A tyrosine at the end of a helix, just where the chain passes into a loop, is the most distinctive residue of the site studied here. The target was a head-to-tail adaptor protein from Caudoviricetes, the tailed phages, and the binder was a nanobody.

Target sequence: MHDEHKLTAVRAAAAYGERVAIFAETLPAAQGIMPEFEALGIMADVVARFRRVNGSHSIAFDRSGGSIEFRSLNSNGCRGASFDRVYVPVCTEPDKVREVLPCLNVSGGPLVGY

Starting nanobody: QVQLQESGGGLVQPGGSLRLSCTASESISNFQYIGWYRQISGKERELVARIAMSAPETDYSDSVKGRFTITRDNTKNTVYLQMNSLKRGDTAVYYCNAYRRVGNRAEHIWGQGTQVTVSS

All structures and outcomes here were in silico predictions, not measurements. Residues were numbered sequentially along each chain, without an antibody scheme. Replacements were always in the nanobody, and each trial was compared with the working design, the best so far.

## Trial 1: R50Y/A52I/N104E

R50Y/A52I/N104E changed two CDR2 residues and one in CDR3. The starting design had no reliable pose, so their original contacts were unknown. Together they were predicted to impair binding. The variant also lacked a reliable pose, and no single replacement could be blamed.

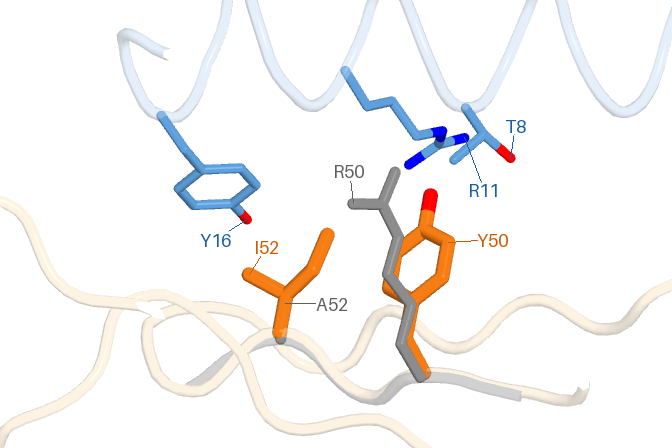
R50Y and A52I near target T8, R11 and Y16, with the old binder laid onto the new pose (old side chains gray, new ones orange, target residues blue). In every panel, a dashed line is a polar contact in that particular model; the description keeps to bonds found in a majority of the models.

## Trial 2: Y99R

Y99R exchanged an aromatic CDR3 residue, its partners unknown, for a positive one. This was predicted to impair binding. With neither version placed convincingly, contacts offered no explanation.

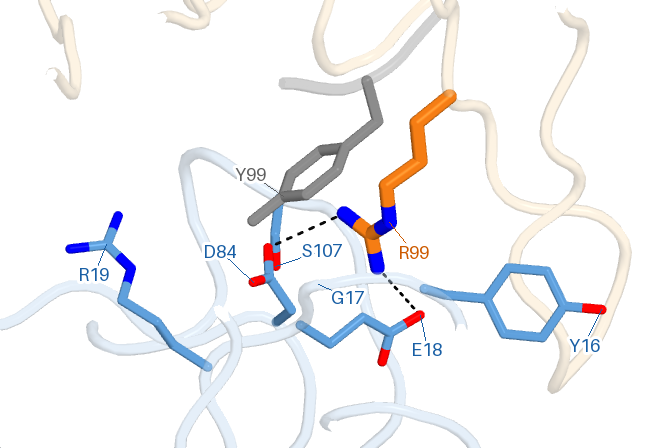
Y99R with target Y16, G17, E18, R19, D84 and S107.

## Trial 3: A55L

A55L enlarged a CDR2 alanine that had no assignable contacts. The leucine was predicted to improve binding and entered the working design. A credible pose emerged, with L55 against target A15, suggesting that a larger nonpolar side chain helped anchor the loop on the helix.

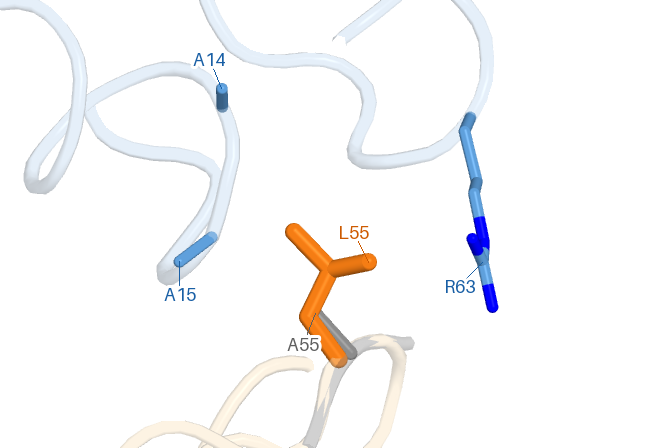
A55L beside target A14, A15 and R63.

## Trial 4: D59E

D59E lengthened a CDR2 aspartate that formed a salt bridge with target R11, leaned on target Y16 and made a backbone hydrogen bond to it. Predicted binding was essentially unchanged, and D59 stayed. Glutamate kept only the backbone bond, so the side-chain contacts seemed dispensable here.

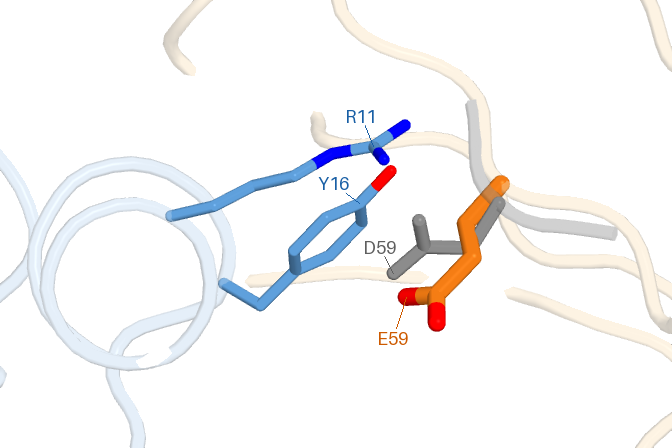
D59E with target R11 and Y16.

## Trial 5: Y99R

Y99R was tried again, now that Y99 lay against target D84 and hydrogen-bonded to it. This time it was predicted to improve binding and was kept. R99 formed a salt bridge with D84, while binder R101 lost its own. Binder Q32 left target Y16 and bonded to the backbone of target S64, and binder A52 and S54 gained packing on target A15 and R63, respectively. Given trial 2, the charge pairing probably helped only once L55 had settled the pose.

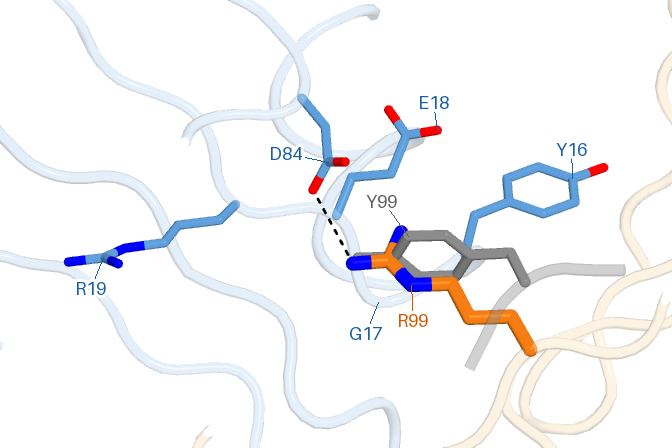
Y99R with target Y16, G17, E18, R19 and D84.

## Trial 6: D59W

D59W put a large ring system in place of the aspartate contacting target R11 and Y16. It was predicted to impair binding severely, and no reliable pose remained. Since glutamate had shed the salt bridge harmlessly, bulk was a likelier cause than that lost bond.

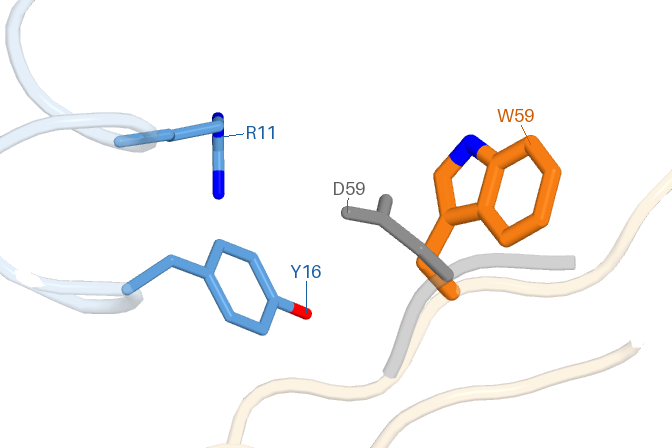
D59W beside target R11 and Y16.

## Trial 7: E57D

E57D shortened a CDR2 glutamate that rested on target R11, A15 and Y16, with a salt bridge to R11 and a backbone hydrogen bond to Y16. Predicted binding held steady, and the replacement was set aside. Aspartate preserved these contacts and added a hydrogen bond to Y16. Binder D59 gained packing on R11, while binder S54 lost it on target S64. Either acid apparently served.

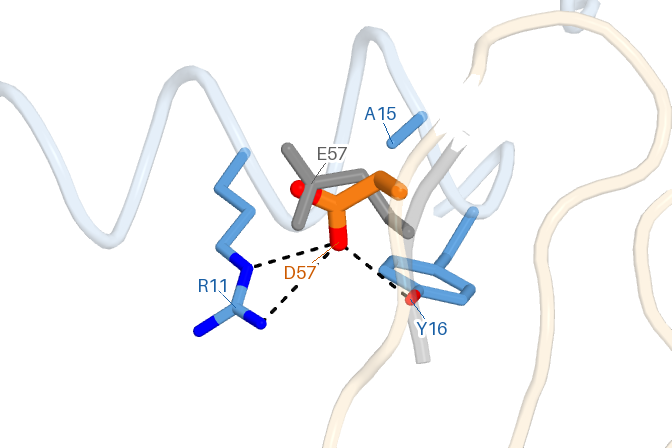
E57D with target R11, A15 and Y16.

## Trial 8: T58Q

T58Q replaced a CDR2 threonine that made backbone hydrogen bonds to target R11 and Y16. It had little predicted effect and was not adopted. Only the R11 bond remained, but a position working through backbone bonds might be expected to tolerate different side chains.

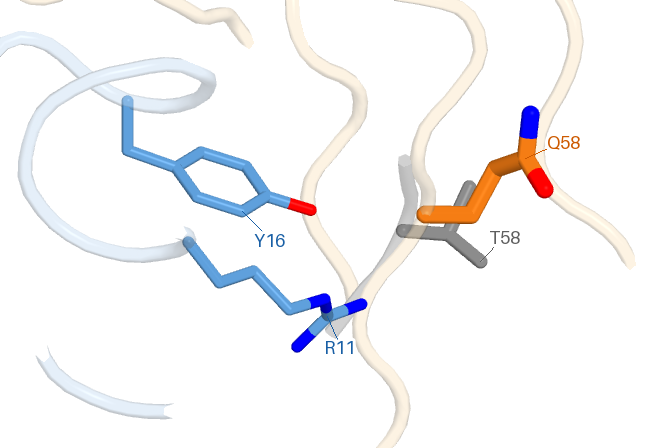
T58Q near target R11 and Y16.

## Trial 9: L55D

L55D introduced a negative charge where leucine covered target A14 and A15. The change was predicted to impair binding sharply. The pose became uncertain, plausibly because alanines offer a carboxylate nothing in return for shedding its water.

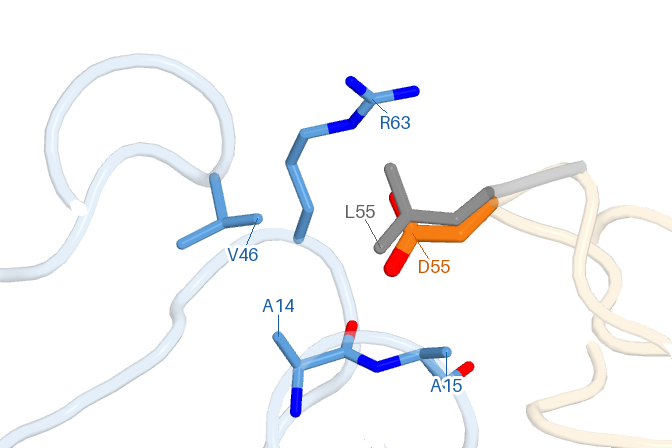
L55D with target A14, A15, V46 and R63, the variant laid onto the earlier design's pose.

## Trial 10: L55I

L55I swapped the same leucine, on target A14 and A15, for its isomer. Isoleucine was predicted to impair binding, so L55 stayed. I55 touched A15 but missed A14, suggesting that shape mattered as well as hydrophobicity.

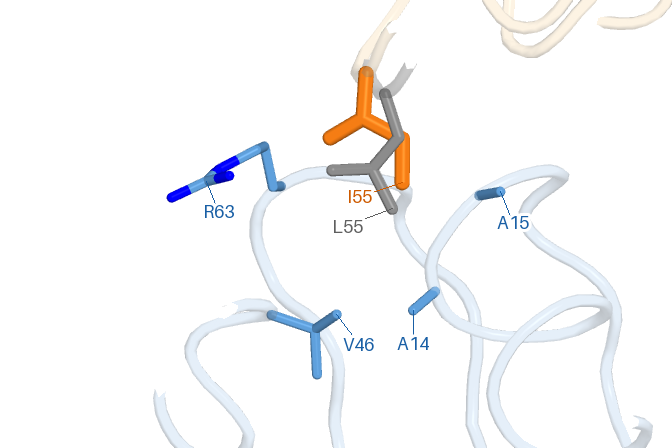
L55I beside target A14, A15, V46 and R63.

## Trial 11: E57D/T58S/R101L

E57D/T58S/R101L altered the two CDR2 residues contacting target R11 and Y16, along with a CDR3 arginine that hydrogen-bonded to the backbone of target G65. The combination was predicted to improve binding and became the working design. D57 again added its bond to Y16, binder D59 gained packing on R11, S58 retained the backbone bonds, and L101 settled against G65. E57D alone had been neutral, which pointed to the other replacements or their combination, though neither was isolated.

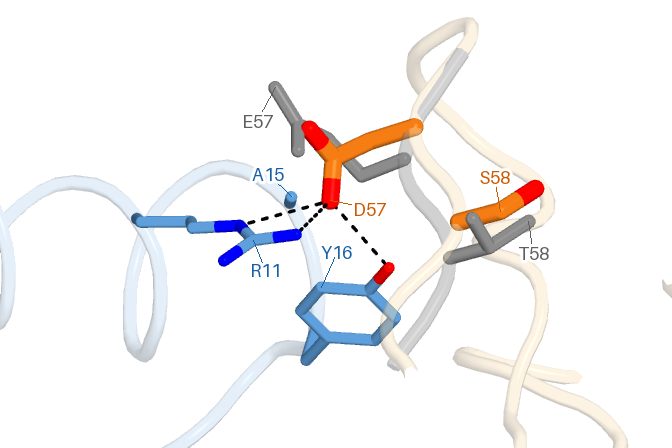
E57D and T58S with target R11, A15 and Y16.

## Trial 12: R50Y

R50Y removed a CDR2 arginine that lay against target Y16 and formed a salt bridge with target E18. On its own, it was predicted to impair binding greatly. No dependable pose survived, probably because tyrosine could not reproduce arginine's pairing of flexible reach and positive charge.

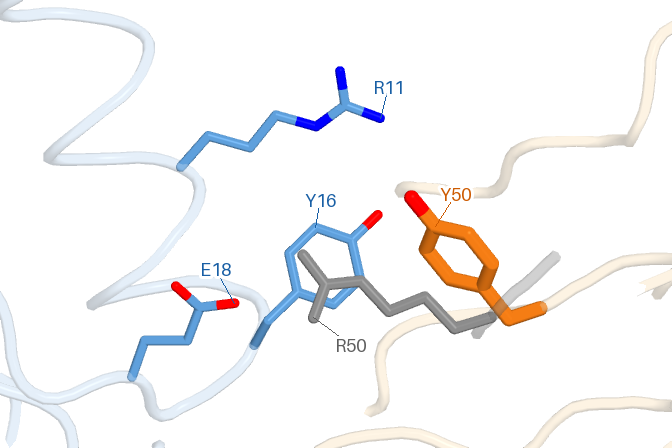
R50Y near target R11, Y16 and E18.

## Trial 13: S54A

S54A took the hydroxyl from a CDR2 serine that hydrogen-bonded to the backbone of target A15 and touched target R63 and S64. Alanine was predicted to improve binding and was carried forward. It kept the packing without the bond. Perhaps that bond had not repaid the cost of burying a hydroxyl, but the contacts alone did not explain the gain.

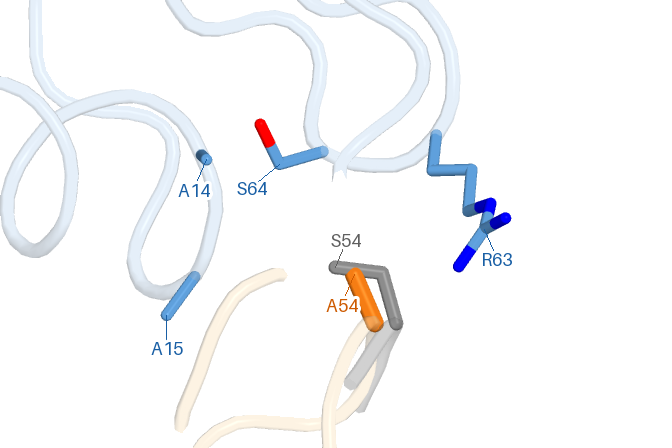
S54A with target A14, A15, R63 and S64.

## Trial 14: S58E

S58E added a charge at the serine making backbone hydrogen bonds to target R11 and Y16. Predicted binding barely moved, and S58 was retained. The bonds persisted, again suggesting that side-chain identity mattered little here.

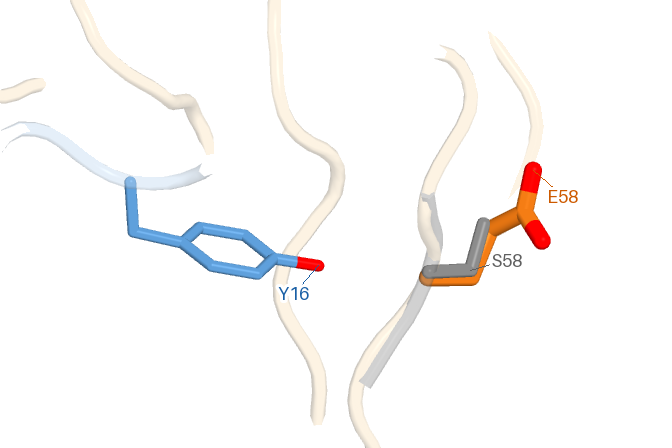
S58E beside target Y16.

## Trial 15: Q32H

Q32H replaced a CDR1 glutamine that touched target G17 and hydrogen-bonded to the backbones of target G17 and S64. Histidine was predicted to impair binding markedly. It bonded instead to the backbone of target R63 and lay against R63 and S64. Binder A52 and A54 lost packing, while binder L55 reached target V46 and binder R99 and L101 reached S64. These new contacts apparently could not replace glutamine's bridge between two target loops.

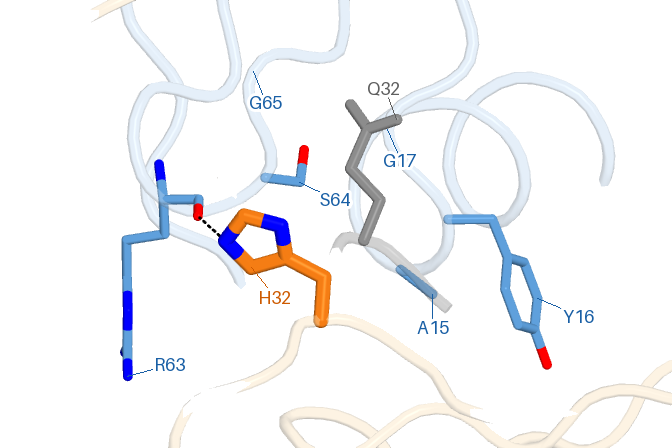
Q32H with target A15, Y16, G17, R63, S64 and G65.

## Trial 16: D57E

D57E restored the longer acid where aspartate contacted target R11, A15 and Y16. The prediction was about the same, and D57 remained. The extra hydrogen bond to Y16 disappeared, as did binder D59's packing on R11, so both seemed minor.

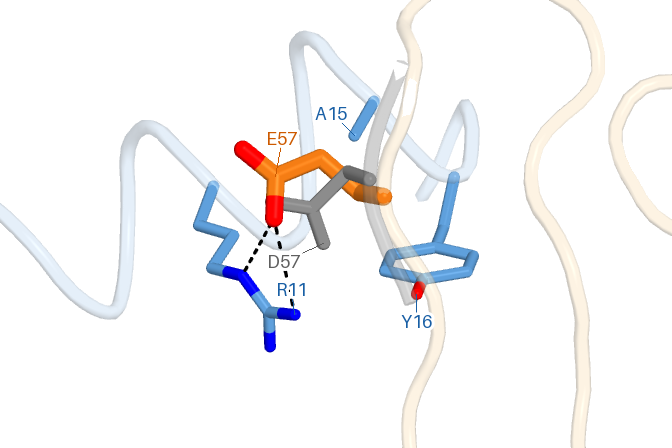
D57E with target R11, A15 and Y16.

## Trial 17: Y33L/I51T/L55R

Y33L/I51T/L55R changed a CDR1 tyrosine resting on target Y16, a CDR2 isoleucine that only grazed it, and the leucine on target A14 and A15. The set was predicted to impair binding heavily and left no reliable pose. Placing a charge on the alanines and removing an aromatic partner from Y16 were both plausible causes, but could not be separated.

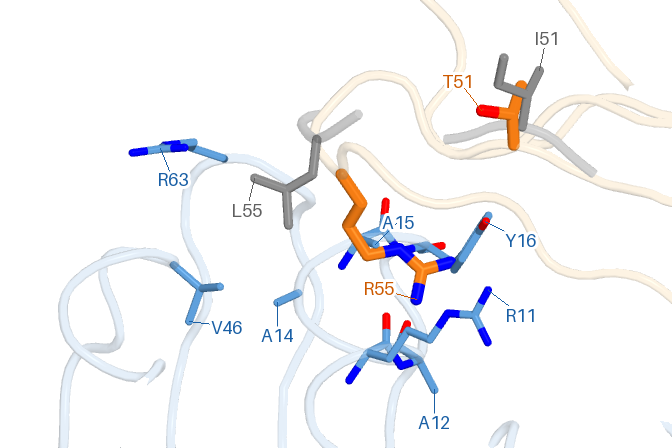
L55R and I51T with target R11, A12, A14, A15, Y16, V46 and R63, the variant laid onto the earlier design's pose.

## Trial 18: L55A

L55A returned the leucine covering target A14 and A15 to alanine. The reversal was predicted to impair binding and was dropped. A55 reached only A15, like isoleucine, supporting the inference that leucine helped by spanning both alanines.

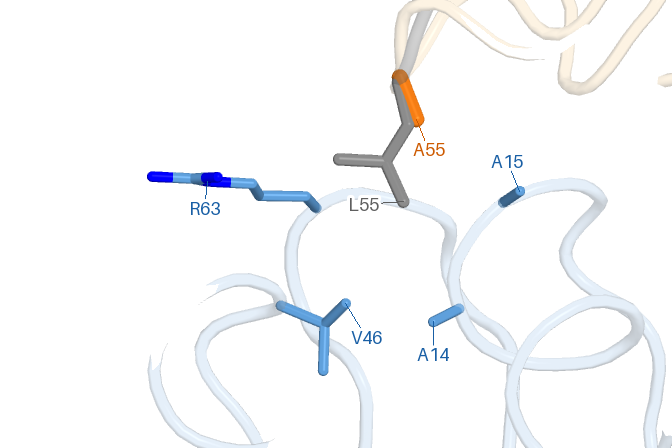
L55A beside target A14, A15, V46 and R63.

## The resulting design

The best design came from trial 13 and carried S54A/A55L/E57D/T58S/Y99R/R101L. It was predicted to bind far better than the start, although its modelled interface was only moderately certain.

Final nanobody: QVQLQESGGGLVQPGGSLRLSCTASESISNFQYIGWYRQISGKERELVARIAMALPDSDYSDSVKGRFTITRDNTKNTVYLQMNSLKRGDTAVYYCNARRLVGNRAEHIWGQGTQVTVSS

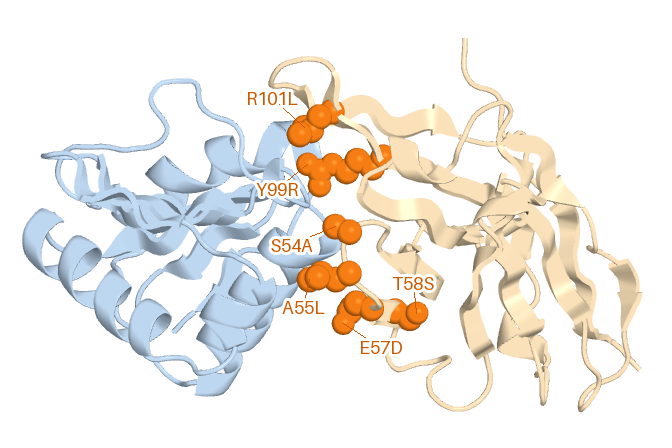
The whole final complex, with the target pale blue, the binder pale orange and side chains that differ from the start as orange spheres.

## What the target favored

The modelled interface centred on target Y16, surrounded by binder Y33, R50, A52, D57 and D59. The predictions favored leucine at binder position 55 to cover target A14 and A15, and alanine at 54 against target R63 and S64. They favored glutamine at binder 32 to link the backbones of target G17 and S64, and arginines at binder 50 and 99 opposite target E18 and D84, the latter only with L55 present.

Near target R11, either acid suited binder positions 57 and 59, while 58 accepted varied polar side chains. Leucine at binder 101 fitted against target G65, though its own contribution was untested. The predictions argued against a charged, smaller or β-branched residue at binder 55, tryptophan at 59, tyrosine at 50 and histidine at 32.